User: The target is bacterial ribosome-binding factor A.

Target sequence: MKHKRSDKVAETIHTTISTILSRGLNDPRIGFVTITGVEVTDDLHLARIFFTVIGDEAAKKSSEAGLNSAARFIRHELGKVLKMRYTPDILFKYDHSQEYGQRIDDLLREVGTGNDGNDSEDR

Starting minibinder: SGRQKRIIEMAKENAETAKKLNPFFARLFERFVRVLRKAFKRGDKERFRKAAELFFEFAENFEGYAKRNRRVLEAQQ

Advisor: Every structure and outcome here reflects how a prediction model sees the interface, and none is a laboratory measurement.

User: What does the binder replacement E74L do in the first round?

Advisor: E74, in the binder's helix 3, has no consistent partner on the target. Predicted affinity is essentially unchanged. L74 rests against target H3, and binder R71 picks up target E11, but these additions seem to count for little. The starting design remains the parent sequence.

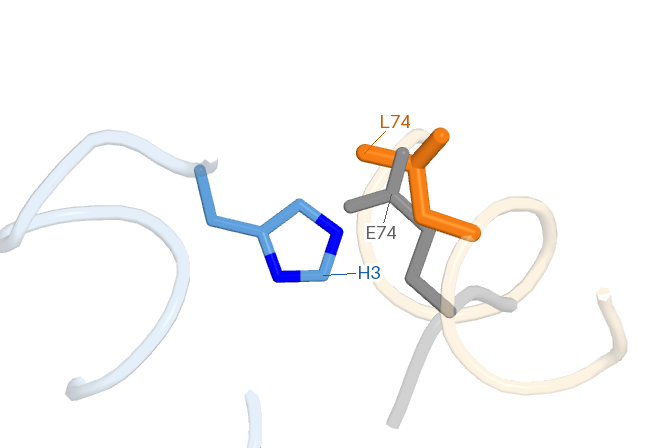
E74L near target H3, with the old binder laid onto the new pose, the old side chain in gray, the new one in orange and target residues in blue. Here and below, any dashes link polar atoms that lie close in one sampled model; the text counts only contacts that most of the models share.

User: What about K38R?

Advisor: K38, in helix 2, lies against target N115 and hydrogen bonds to its backbone. The variant is predicted to bind about as well as the parent sequence, which stays. R38 forms a salt bridge with target D119 instead, probably trading one polar contact for another of similar worth.

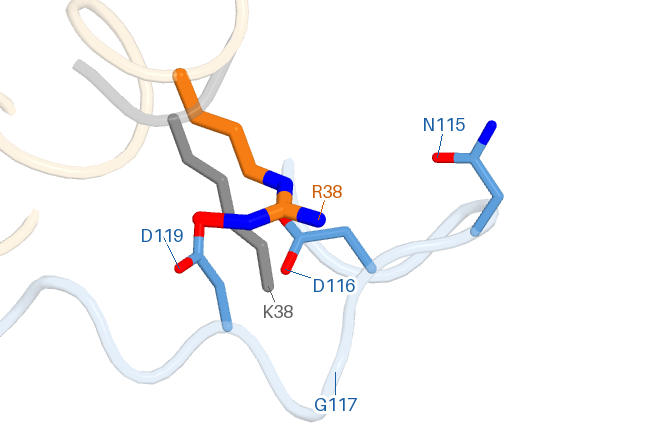
K38R with target N115, D116, G117 and D119.

User: And L28K?

Advisor: L28, in helix 2, nestles against G101, I104 and D105 on a target helix. Predicted affinity decreases sharply. The variant cannot be placed reliably, so its contacts are unknown. Glycine has no side chain and lets the binder come very close, which may leave a lysine's charge buried away from water.

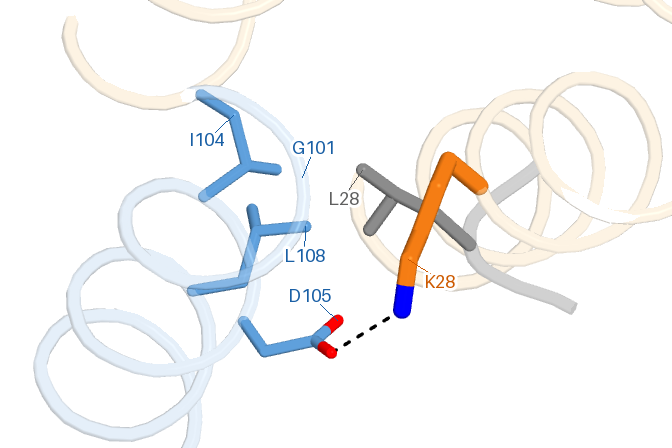
L28K with target G101, I104, D105 and L108.

User: How does R42E fare?

Advisor: R42, in helix 2, only grazes target N115. The predicted effect is neutral, and the replacement is not kept. E42 finds no lasting partner, while binder Y65 leaves target S97 and binder R68 loses its salt bridge to target E39. The charge reversal is probably tolerated because the position is peripheral.

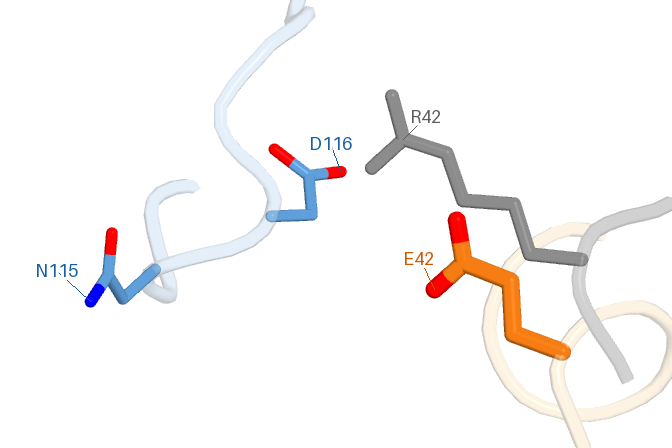
R42E beside target N115 and D116.

User: What happens with N61V?

Advisor: N61, in helix 3, leans on target Y100. This replacement is predicted to boost binding, and it enters the parent sequence. V61 touches both S97 and Y100 of the target. Binder L54 takes over from L28 against target I104, binder R71 reaches target E11, and binder Y65 slips off target S97. A compact nonpolar side chain likely suits the tyrosine ring better than an amide that needs hydrogen bond partners.

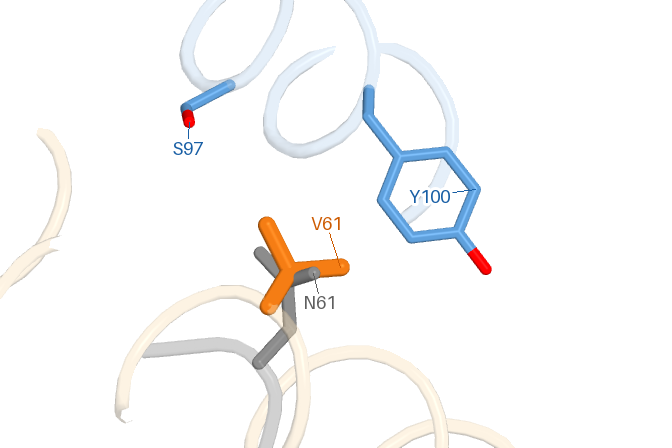
N61V with target S97 and Y100.

User: What does L28Y+R47I do?

Advisor: L28 now touches target G101 and D105. R47, in helix 3, lies against target V111 and hydrogen bonds to its backbone. The pair brings a large predicted loss, with no dependable binding arrangement. Tyrosine may be too bulky opposite the glycine, and isoleucine's side chain cannot make arginine's hydrogen bond, but this round cannot separate the two effects.

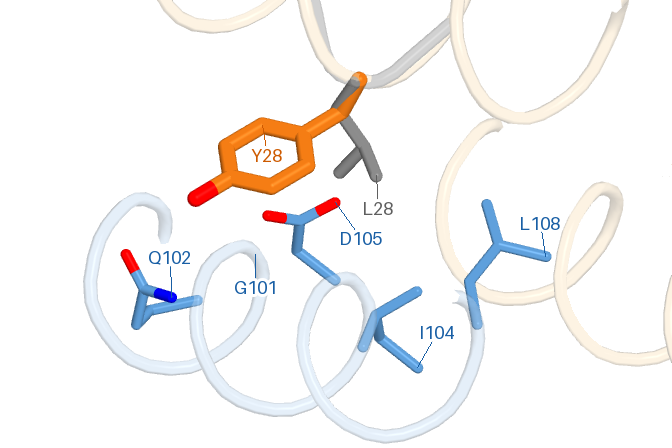
L28Y, laid onto the earlier design's pose, with target G101, Q102, I104, D105 and L108.

User: And L28H+K50M?

Advisor: L28 again starts against target G101 and D105, while K50, in helix 3, touches target V111. This variant is predicted to bind far more weakly, and its placement is uncertain. Every variant lacking L28 fares badly, which suggests a need for an aliphatic side chain there, although K50M may contribute here.

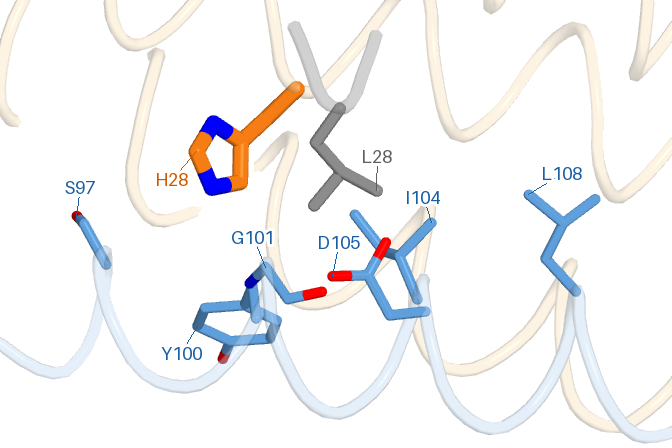
L28H among target S97, Y100, G101, I104, D105 and L108.

User: What comes of R27K+R71H?

Advisor: R27, in helix 2, makes no regular contact with the target, whereas R71, in helix 3, touches target E11 and forms a salt bridge with it. Predicted affinity increases, and both replacements join N61V in the parent sequence.

K27 also stays clear of the target. H71 fits against target A10 and E11 and hydrogen bonds to target H14. Nearby, binder K67 gains a salt bridge with target E39, the backbones of binder R68 and target V38 share a hydrogen bond, and binder E74 comes near the like charge of target D7. The shorter histidine may seat this end of the helix more closely, though it is not tested apart from R27K.

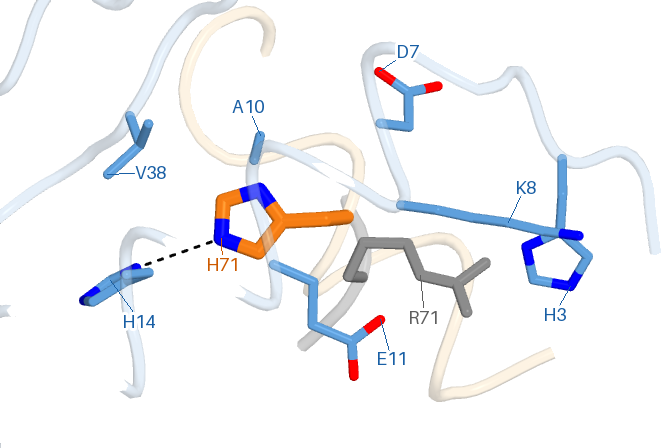
R71H with target residues including D7, A10, E11, H14 and V38.

User: How about R31K?

Advisor: R31, in helix 2, forms a salt bridge with target D105 and touches target L108 and R109, the latter also positively charged. Predicted binding holds level, so the parent sequence keeps R31. K31 preserves the D105 and L108 contacts, and binder L28 regains target I104. Either long, positive side chain appears to serve.

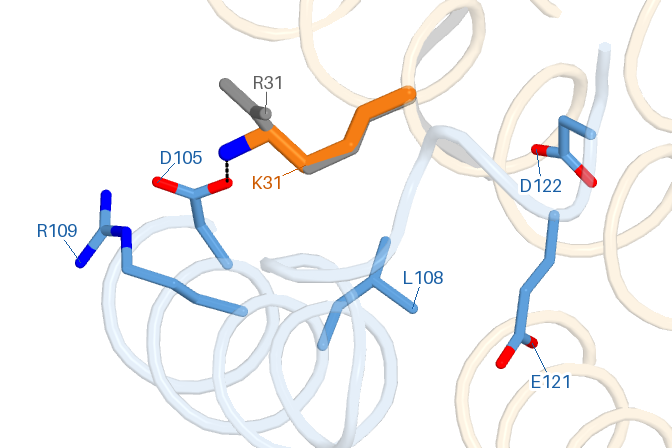
R31K with target D105, L108, R109, E121 and D122.

User: What is the effect of F24Q+V61Y?

Advisor: F24, in helix 2, covers target Q98, G101 and Q102, and V61 touches target S97 and Y100. The predicted effect is negative. Q24 retains only Q98, hydrogen bonding to its backbone, while Y61 keeps both of valine's partners. Binder F25, R31 and F58 lose touch with target Q98, R109 and G101, respectively, although binder L28 and Y65 gain target I104 and S97. The larger tyrosine might shift the helices, but either replacement could be responsible.

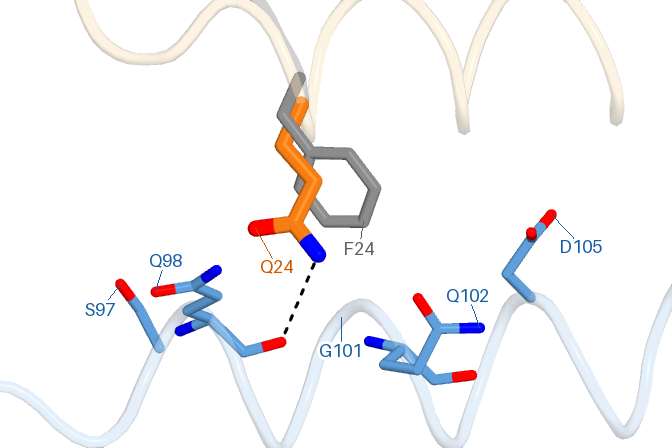
F24Q with target S97, Q98, G101, Q102 and D105.

User: And H71I?

Advisor: H71 sits against target A10 and E11, with a hydrogen bond to target H14. The replacement is predicted to diminish binding. I71 touches only E11. The links from binder K67 and R68 to target E39 and V38 disappear, as does the closeness of binder E74 to target D7. Since K27 is still present, this supports the idea that histidine's shape and hydrogen bond position the whole segment.

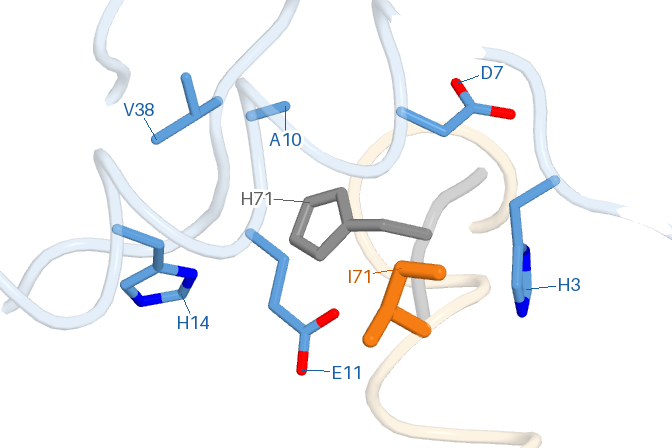
H71I with target H3, D7, A10, E11, H14 and V38.

User: What does F25H do?

Advisor: F25, in helix 2, lies across target S97 and Q98. Predicted affinity decreases. H25 makes a hydrogen bond to S97, but that apparently fails to repay the loss of phenylalanine's broader nonpolar contact.

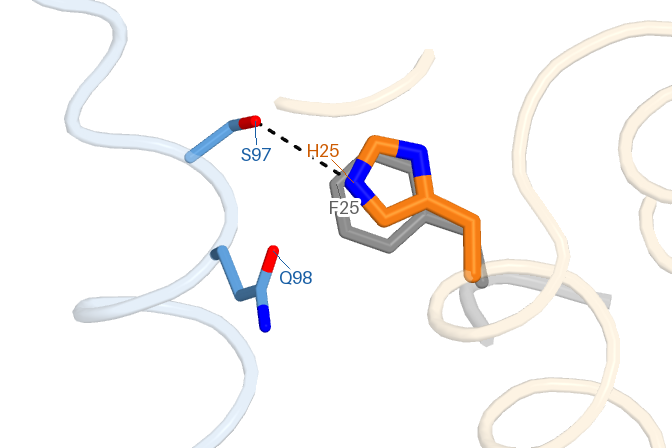
F25H beside target S97 and Q98.

User: How does R34Q+Y65L compare with the parent sequence?

Advisor: R34, in helix 2, just brushes target S120, and Y65, in helix 3, skims target T36, D95 and S97. The result is a predicted loss. Q34 has no stable partner, L65 stays marginally in reach of T36 and D95, and binder K67 loses its salt bridge to target E39. Such small contact changes do not clearly explain the outcome or single out either replacement.

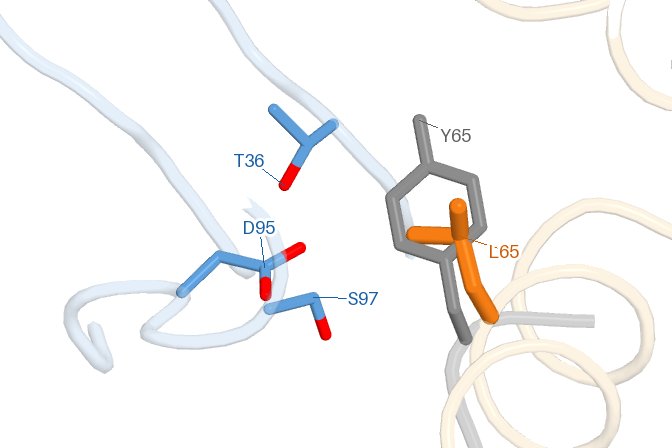
Y65L with target T36, D95 and S97.

User: What about R31Y+R70A?

Advisor: R31 pairs with target D105 and touches target L108 and R109. R70, in helix 3, lies against target D7 in another salt bridge. The predicted effect is strongly negative, and no trustworthy complex emerges. Removing two positive charges that meet separate acidic sites is a plausible cause, though the share of each is unknown.

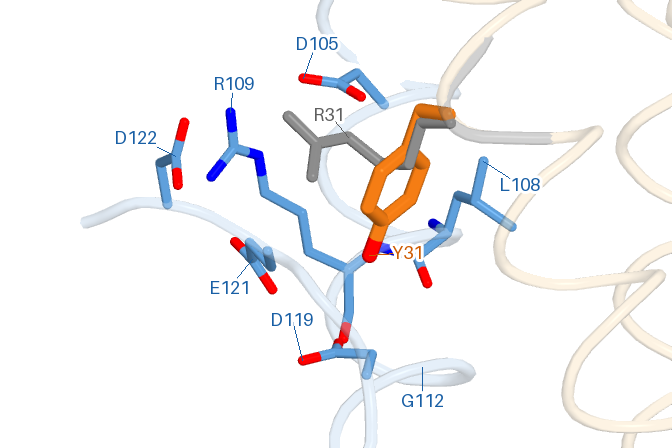
R31Y, laid onto the earlier design's pose, with target residues including D105, L108 and R109.

User: And K38S?

Advisor: In the current parent sequence, K38 touches target N118 and hydrogen bonds to its backbone. Predicted affinity hardly moves, and K38 stays. S38 makes no persistent contact, and binder K67 loses its salt bridge to target E39. With lysine, arginine and serine all tolerated, position 38 seems to contribute little.

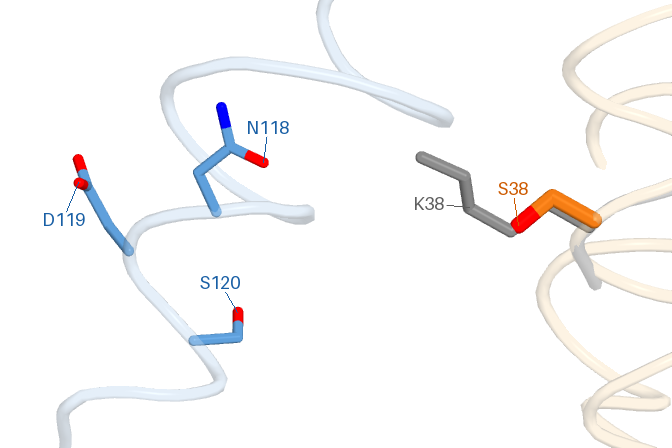
K38S near target N118, D119 and S120.

User: What does F24Q do by itself?

Advisor: F24 spans target Q98, G101 and Q102. There is no clear predicted change, and the parent sequence stands. Q24 has no consistent contact, while binder R42 reaches target D119. The ring thus looks dispensable, and the predicted loss with F24Q+V61Y more likely comes from V61Y or from the combination.

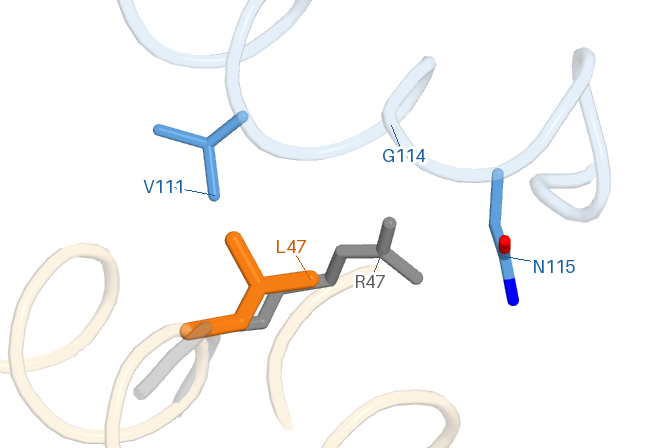
F24Q with target Q98, G101, Q102 and D105.

User: And R47L?

Advisor: I need to correct the order here: R47L is the round before the single F24Q replacement, and the close-up just above belongs to it, showing target V111, G114 and N115. Both start from the same parent sequence. R47 touches target V111 and G114 and hydrogen bonds to the V111 backbone. R47L is predicted to bind much more weakly, with no reliable placement. Leucine, like the isoleucine tried earlier, lacks arginine's reach, charge and hydrogen bond donors, which may be needed to hold the end of the target helix.

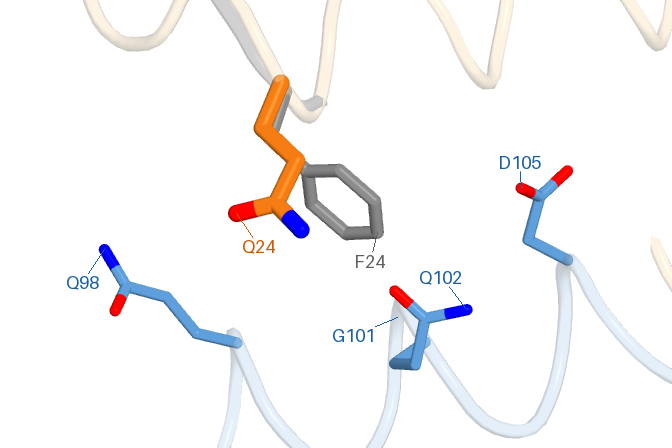
The single F24Q replacement with target Q98, G101, Q102 and D105.

User: What happens with F25N?

Advisor: F25 rests on target S97 and Q98. Predicted affinity decreases steeply. N25 makes no lasting contact, and binder F24, F58 and K67 lose their links to target Q98, Y100 and E39, respectively. Alongside F25H, this suggests that a large nonpolar ring supports the neighboring contacts, with histidine a partial substitute and asparagine a poor one.

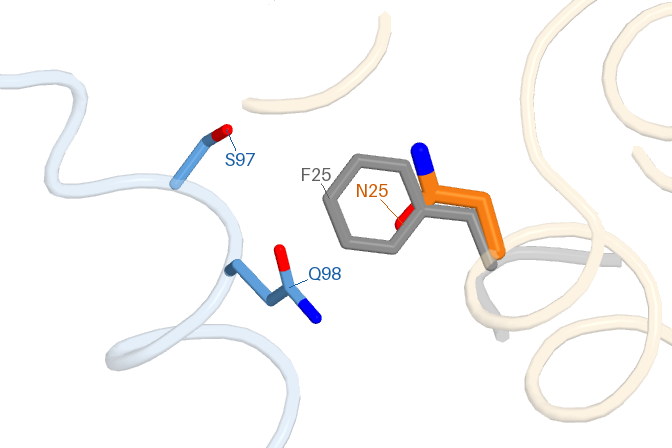
F25N beside target S97 and Q98.

User: What does E74L do in the current parent sequence?

Advisor: E74 now sits near target D7, one negative charge beside another. The variant is predicted to bind more tightly and becomes the parent sequence. L74 nestles against target M1, H3 and D7. Binder R70 and L73 also reach M1, and R70 hydrogen bonds to the backbone of target K2. The same replacement is neutral in the first round, so the intervening changes probably place it where it can both relieve repulsion and add nonpolar contact.

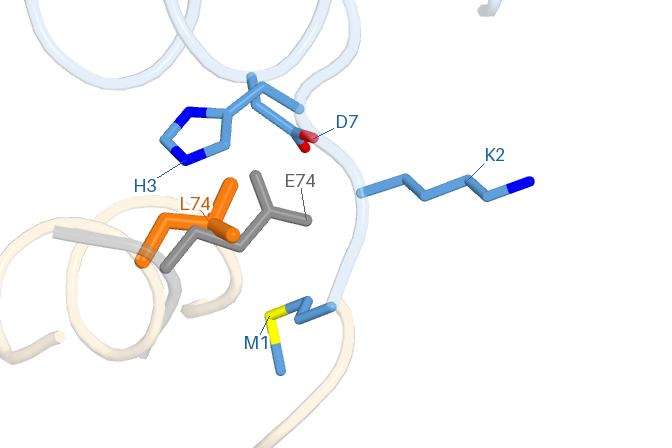
E74L with target M1, K2, H3 and D7.

User: Which design ranks highest overall?

Advisor: The one carrying R27K+N61V+R71H+E74L, which shows a large predicted gain over the start and a confidently modelled interface.

Final sequence: SGRQKRIIEMAKENAETAKKLNPFFAKLFERFVRVLRKAFKRGDKERFRKAAELFFEFAEVFEGYAKRNRHVLLAQQ

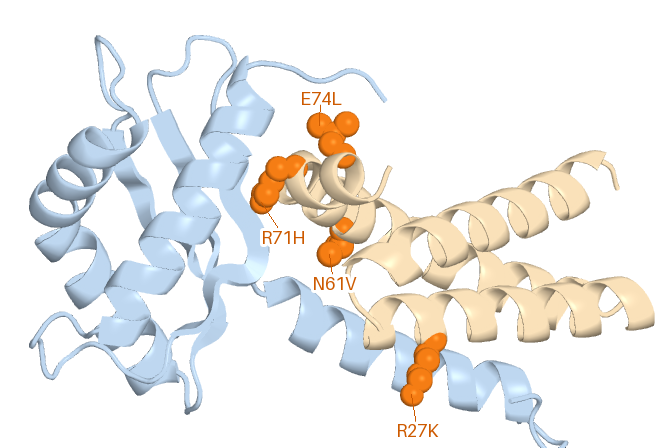
The whole final complex, with the target pale blue, the binder pale orange and side chains that differ from the start as orange spheres.

User: What does this target want from a binder?

Advisor: The predictions favor a nonpolar face against the target helix running from S97 to G112. On the binder, that means phenylalanine at 25, leucine at 28 and a compact valine at 61. F32, V35, L54 and F58 complete the face, though they are untested. At its edges, the predictions favor arginine or lysine at 31 for target D105, and arginine at 47 for the backbone of target V111.

A second patch favors histidine at binder position 71, facing target A10, E11 and H14, and, once that segment is seated, leucine at 74 against the target's N-terminus. Binder K67, R68 and R70 meet target E39, D95 and D7 in salt bridges whose individual worth is not isolated.

Binder positions 24, 38 and 42 tolerate the single replacements tried. The predictions argue against polar side chains at 25, charged or aromatic ones at 28, aliphatic ones at 47 or 71, an acid beside target D7, removing the charges at 31 and 70 together, and probably a bulky ring at 61.